# Reading a minibinder's interface with YbeY

A helix-borne tyrosine is the landmark of this site on endoribonuclease YbeY from Gammaproteobacteria. Beside it lie strands that mix nonpolar and charged side chains, and beyond them a long loop.

Target sequence: MSVELQIASDCSELPEQQSLIDWVKLGLQQQKDAEVVIRLVDEDESAALNEAYRQKKGPTNVLSFPFESPSGLPDGALSEETLGDLVICAPVVLREAEEQGKQAAAHWAHMVIHGCLHLQGYDHINDDDAQVMELLEIKLLNSIGIKNPYEG

Starting minibinder, 93 residues: DRLWYRWQVYMAFARLLRRAVRDKDEKAAEFAEEFLEAHPDLEPKLKKLIKETLKAVKKKDYKKGEELREKVIPERMKLITEAAKKEVAEAAQ

Computed backbone of the complex, before any changes:
Amino acid sequence: MSVELQIASDCSELPEQQSLIDWVKLGLQQQKDAEVVIRLVDEDESAALNEAYRQKKGPTNVLSFPFESPSGLPDGALSEETLGDLVICAPVVLREAEEQGKQAAAHWAHMVIHGCLHLQGYDHINDDDAQVMELLEIKLLNSIGIKNPYEG
Amino acid sequence: DRLWYRWQVYMAFARLLRRAVRDKDEKAAEFAEEFLEAHPDLEPKLKKLIKETLKAVKKKDYKKGEELREKVIPERMKLITEAAKKEVAEAAQ
Repeated sequence: MSVELQIASDCSELPEQQSLIDWVKLGLQQQKDAEVVIRLVDEDESAALNEAYRQKKGPTNVLSFPFESPSGLPDGALSEETLGDLVICAPVVLREAEEQGKQAAAHWAHMVIHGCLHLQGYDHINDDDAQVMELLEIKLLNSIGIKNPYEG
Repeated sequence: DRLWYRWQVYMAFARLLRRAVRDKDEKAAEFAEEFLEAHPDLEPKLKKLIKETLKAVKKKDYKKGEELREKVIPERMKLITEAAKKEVAEAAQ
């Protein structure tokens, strides 16, 4: 398990690196050799990436970039356990937690686990896929004492 | 898509450089050199930083290698952000 943390946010209240690592381990369901980069950003960078890669205006809470081996990379240079990057907008996560009446740590955990499931190929394009992903998120969060984030 | 491919190229370099510097992985350094030769059109400042990082690793100067690797991160993000803004502006025409 390898988690590289890149701090590019001026927020004063960021999660401890060990908390991020523990949440990634949970989200990857104990995949031993998995490699993930987490980049913590502010709104300007989040908005630029959200617009360029998702064609949506404004910042968003988490963007997931699954790794796809580019041409010219030598065979075997990076393992199949190279999952990709998460770009998490710290101000958005903190604002959402306050607006939704959630503990900041609980909302951070949900965002990290949500992003990790996306890196593993889960998505919510249709209702059946969304239900599978959400049920797994609920199960994983409950295992660390965080109640269902989808309850109202 | 050119932006998606660019992200993937930069991510692959970042991972190889991290292993070369932090894990002292000589094979990752060799892979990074080979990958660099496959991308002659890489942005010149980014290419220079990658080459200098690999040169420091070759001399086993991992402290300097880490300092240089840390400069690669903001440079790639600057390039990605500039490319993203340009593509959005072109789509608006």

The binder's first helix runs from that tyrosine, Tyr53, across the target's strands to the loop, which its second helix also touches. Its fourth helix meets the target's strands and helix. All structures and effects described here come from computation, not from experiment. Each candidate makes a replacement in the binder and is compared with the baseline, the best design so far.

## The long loop

Q: What does Ala12Tyr, in the binder's first helix, do?

A: Predicted binding is essentially unchanged. Alanine nestles against target Phe67, Pro70 and Leu73, while tyrosine trades Pro70 for Leu78. Binder Tyr5 and Arg15 lose hydrogen bonds as binder Thr81 gains one to target Glu45, so gains and losses may cancel. Alanine stays.

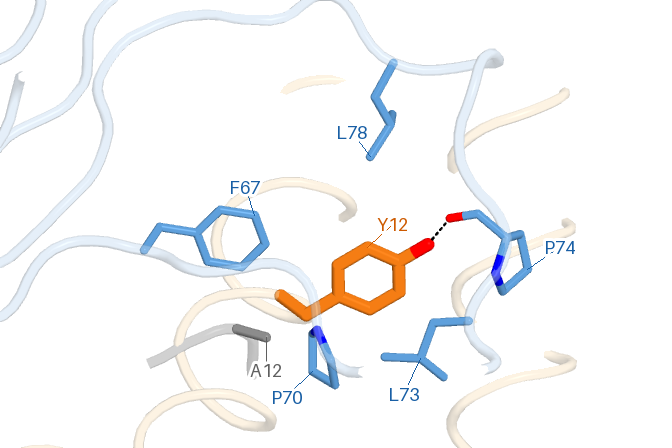
Ala12Tyr beside target Phe67, Pro70, Leu73 and Leu78, with the old side chain gray, the new one orange and target residues blue. Dashes in these pictures mark polar contacts in a single prediction; some don't hold up in repeat predictions, and the text doesn't count them.

## Along the fourth helix

Q: How does Val88Ile, near the binder's C-terminus, fare?

A: The predicted effect is about neutral. Either side chain touches only target Glu51, so the extra carbon finds no new partner, and the replacement is set aside.

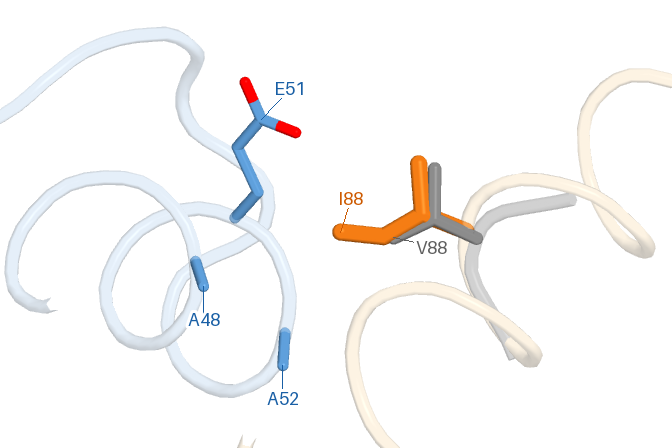
Val88Ile near target Ala48, Glu51 and Ala52.

Q: What about Met77Phe, earlier in the same helix?

A: This candidate is predicted to bind far more tightly and becomes the baseline. Methionine lies against target Arg39 and Glu45, whereas phenylalanine covers Val37, Arg39 and Asp85 on the strands. A flat, rigid ring plausibly suits this surface, where even charged side chains offer carbon atoms to rest on. Binder Thr81 also gains a hydrogen bond to target Glu45, while a few contacts elsewhere lapse.

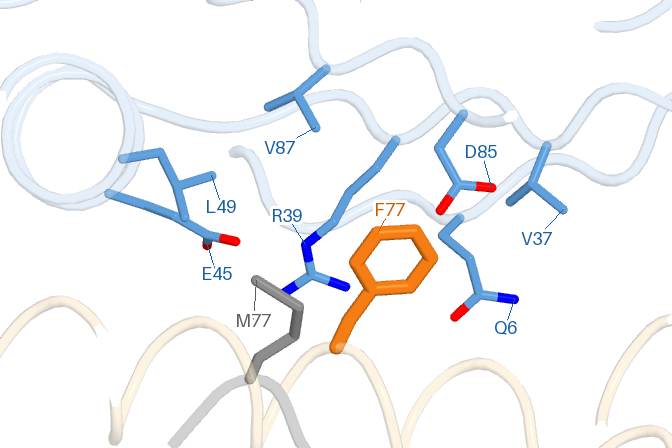
Met77Phe among target Val37, Arg39, Glu45 and Asp85.

## The ends of the first helix

Q: With Phe77 in place, what does Arg18Met do?

A: Predicted binding stays about level. Arginine's hydrogen bond to target Ser2 and salt bridge to Glu4 give way to a methionine contact with Glu35. Binder Arg22 takes over both polar interactions, which may compensate. The baseline keeps Arg18.

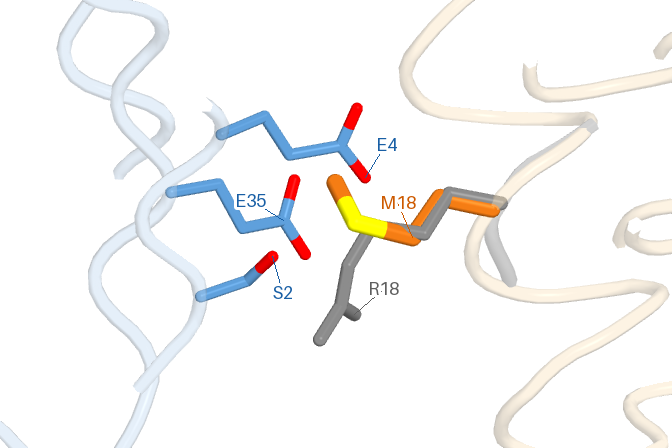
Arg18Met with target Ser2, Glu4 and Glu35.

Q: Does Leu3Val, at the other end of that helix, make a difference?

A: The modelled interface is much the same. The shorter valine still reaches target Tyr53, so either nonpolar side chain seems adequate against the ring. Leucine remains.

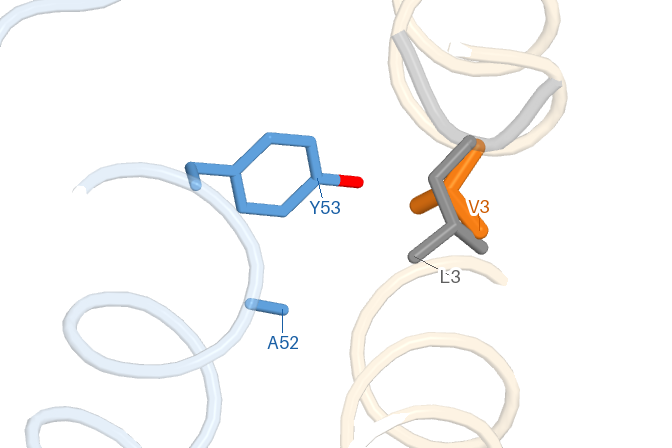
Leu3Val next to target Ala52 and Tyr53.

Q: What happens with the aromatic replacement Arg18Trp?

A: Predicted binding hardly moves, and the baseline stands. Tryptophan rests against target Ser2 and Glu4 without arginine's hydrogen bond or salt bridge. Together with the methionine result, this suggests that position 18 does not need a charge.

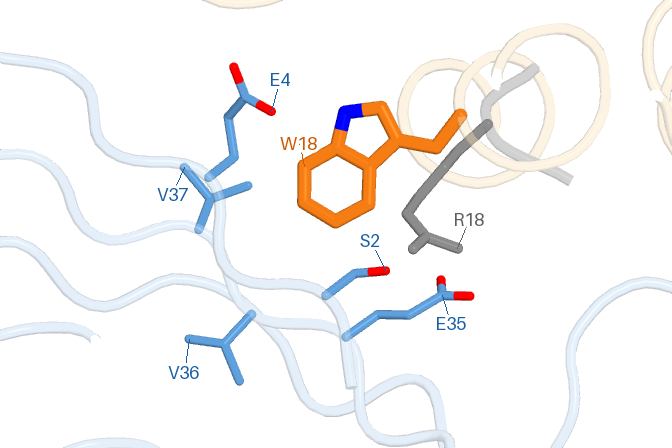
Arg18Trp near target Ser2, Glu4, Glu35 and Val37.

## Around target Glu45 and Asp85

Q: How does Thr81Lys, in the fourth helix, affect the design?

A: The predicted effect is strongly negative, so threonine stays. Lysine still touches target Glu45 but loses threonine's hydrogen bond and forms no salt bridge, despite the opposite charges. Binder Phe77 also loses contact with target Asp85. A short hydroxyl side chain probably fits this spacing better than a long, flexible one.

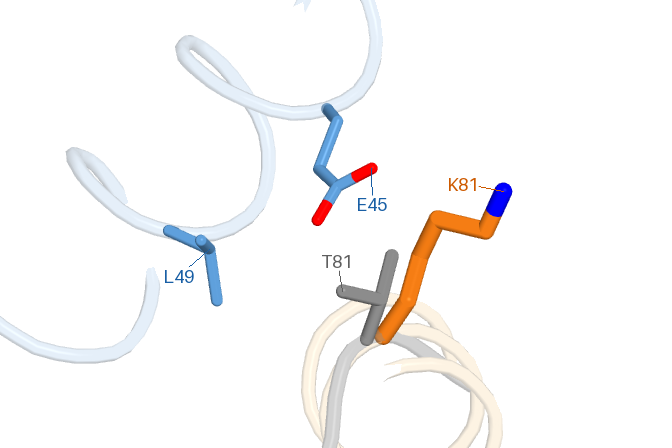
Thr81Lys beside target Glu45 and Leu49.

Q: What follows from Met11Asn, midway along the first helix?

A: Predicted binding is roughly unchanged. Methionine spreads over target Phe65, Phe67, Gly84 and Asp85; asparagine keeps Phe67 and hydrogen-bonds to Asp85. That bond may offset the lost packing, including that of binder Trp7 against target Leu49 and Val87. Methionine is retained.

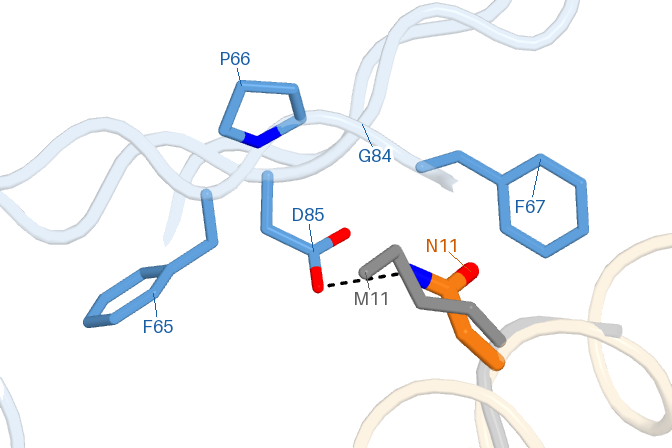
Met11Asn with target Phe65, Phe67, Gly84 and Asp85.

Q: Back in the fourth helix, what does Phe77Arg do?

A: The modelled interface deteriorates sharply, and phenylalanine stays. Arginine gains a salt bridge to target Glu45 but gives up the ring's packing across Val37, Arg39 and Asp85. Both it and binder Arg76 now sit near the positive target Arg39, and binder Met11 loses much of its packing. Repulsion and poorer fit likely outweigh the new ion pair.

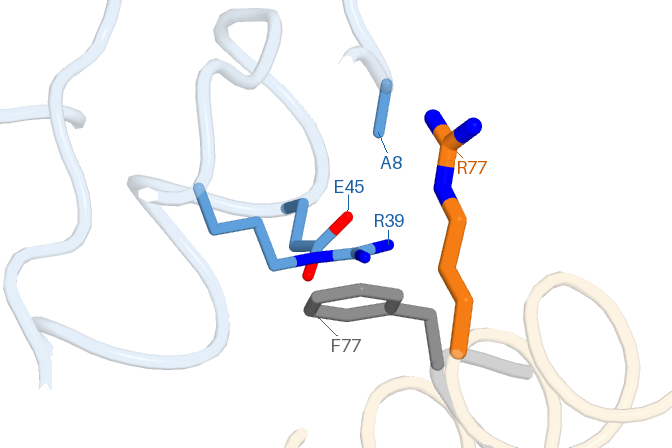
Phe77Arg near target Arg39 and Glu45, with the old binder laid onto the new pose.

## The flanks of the fourth helix

Q: How does Val88Ile fare on the baseline that carries Phe77?

A: Predicted binding is improved, and this candidate becomes the baseline. Valine here touches target Glu51 and Ala52, while isoleucine touches Ala48 and Glu51. It did not reach Ala48 in the earlier background, so Phe77 may seat the helix in a way that makes the extra carbon useful.

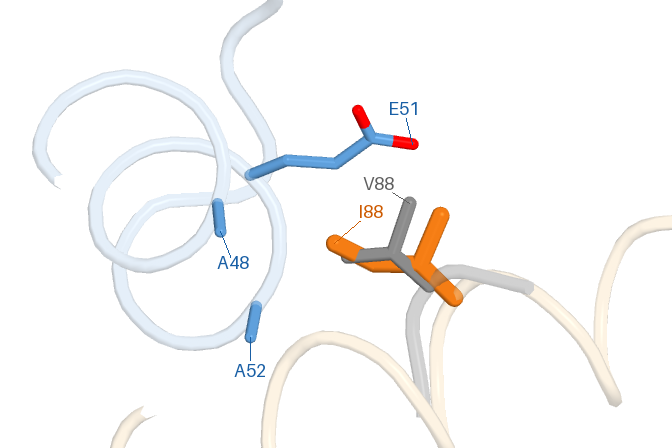
Val88Ile alongside target Ala48, Glu51 and Ala52.

Q: What is the effect of Pro74Ala in the same binder helix?

A: The candidate is predicted to bind much more weakly, so proline is kept. Proline only grazes target Gln6 and alanine has no lasting contact, which does little to explain so large a drop. Binder Phe77 does lose target Asp85 and gain Gln6, hinting that the proline shapes the helix and helps place the ring.

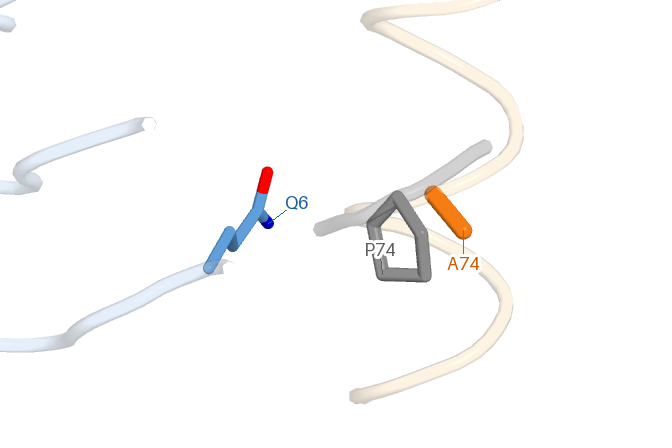
Binder replacement Pro74Ala near target Gln6.

## The aromatic patch and the periphery

Q: What does Trp7Met, in the first helix, do?

A: The predicted effect is close to neutral. Tryptophan contacts target Leu49, Tyr53, Phe65 and Val87 and hydrogen-bonds to Asp85. Methionine keeps only Tyr53 and Phe65, which suggests that covering these rings is enough. The baseline retains tryptophan.

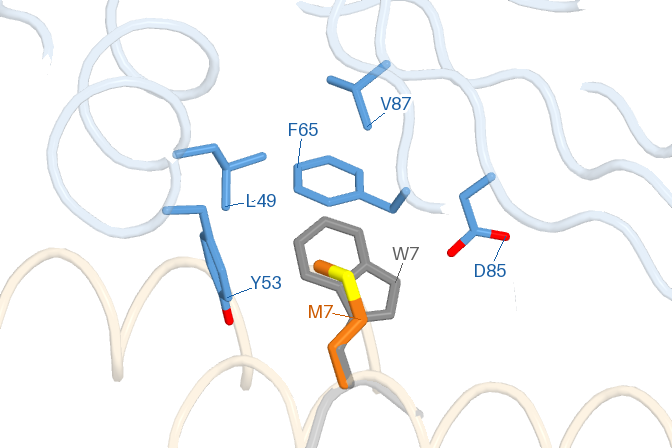
Trp7Met among target Leu49, Tyr53, Phe65, Asp85 and Val87.

Q: And Trp4His, one turn earlier?

A: Predicted binding is about the same, and the replacement is not adopted. Histidine gives up tryptophan's packing against target Phe65, Pro66 and Glu68 but preserves the hydrogen bond to Glu68. A ring NH, which both provide, may be all that is needed.

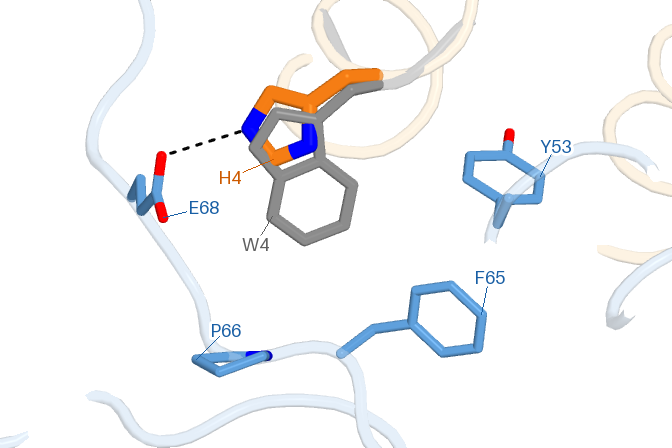
Trp4His with target Tyr53, Phe65, Pro66 and Glu68.

Q: How does Lys24Arg, in a binder loop, turn out?

A: The modelled interface is effectively unchanged. Neither side chain holds a contact with the target, and the charge is conserved. Lysine remains.

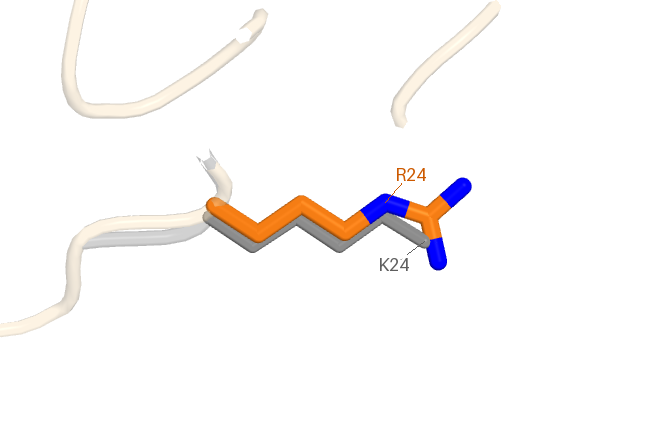
Lys24Arg, with no target residue close enough to be drawn.

Q: What happens with Trp7Phe?

A: Predicted binding holds roughly steady, leaving the baseline as it is. Phenylalanine keeps target Tyr53 and Phe65 but drops Leu49, Val87 and the hydrogen bond to Asp85. Binder Trp4 picks up target Tyr53, perhaps making up some of the difference.

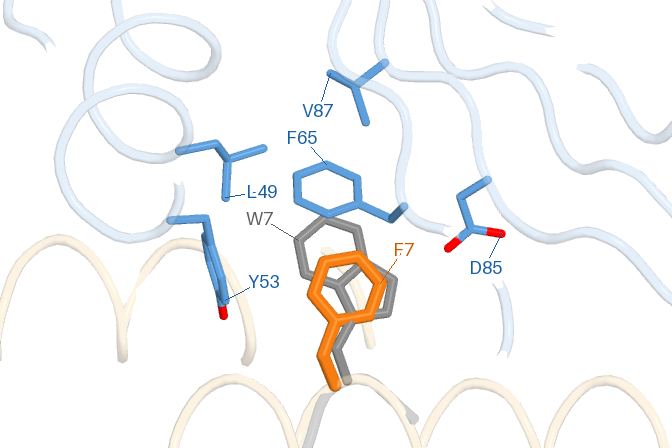
Trp7Phe beside target Leu49, Tyr53, Phe65, Asp85 and Val87.

Q: What does the polar replacement Ile88Asn do in the fourth helix?

A: There is little change in predicted binding, and isoleucine stays. In place of isoleucine's packing against target Ala48 and Glu51, asparagine hydrogen-bonds to the backbone of Ala48 and Ala52 and touches Glu51 and Ala52. Engaging this stretch near Ala48 may matter more than the chemistry used.

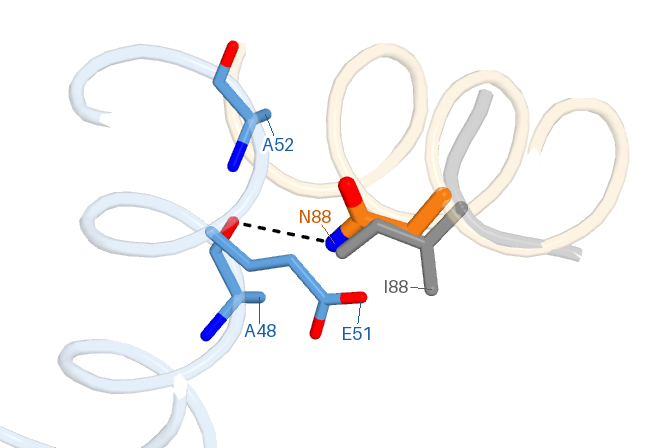
Ile88Asn next to target Ala48, Glu51 and Ala52.

Q: How does Trp7Leu compare with the baseline?

A: The predicted effect is again about neutral, and tryptophan is kept. Leucine, like methionine and phenylalanine, retains just target Tyr53 and Phe65. Neither an aromatic ring nor the bond to Asp85 appears essential here.

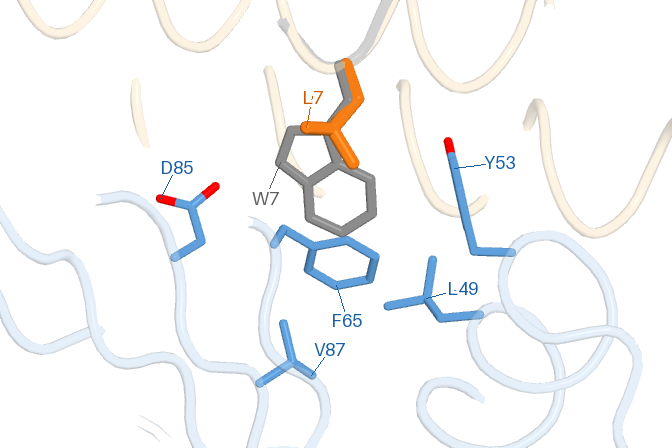
Trp7Leu near target Leu49, Tyr53, Phe65, Asp85 and Val87.

## The whole interface

The best design is Met77Phe + Val88Ile, which is predicted to bind far more tightly than the start.

Final sequence: DRLWYRWQVYMAFARLLRRAVRDKDEKAAEFAEEFLEAHPDLEPKLKKLIKETLKAVKKKDYKKGEELREKVIPERFKLITEAAKKEIAEAAQ

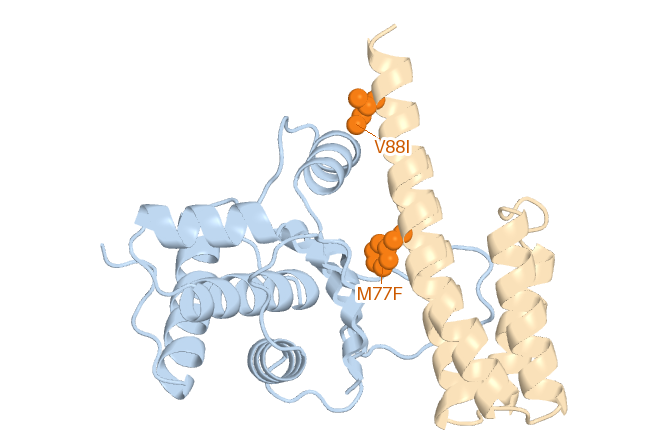
The final complex, with the target pale blue, the binder pale orange and the Met77Phe + Val88Ile side chains as orange spheres.

The predictions are most sensitive to the binder's fourth helix. They favor phenylalanine at 77 over target Val37, Arg39 and Asp85, threonine at 81 bonded to target Glu45, and proline at 74. With Phe77 present, they favor a side chain at 88 that reaches target Ala48, with isoleucine and asparagine faring similarly.

The first helix supplies broad contact and is more forgiving in the model. It accepts several sizeable nonpolar side chains at 7 against target Tyr53 and Phe65, either tested hydrogen-bond donor at 4 facing target Glu68, and varied chemistry at 11, 12 and 18.

The predictions argue against arginine at 77, lysine at 81 and alanine at 74. Each of these loses the contact between binder position 77 and target Asp85, which suggests that the seating of that ring is the feature to protect.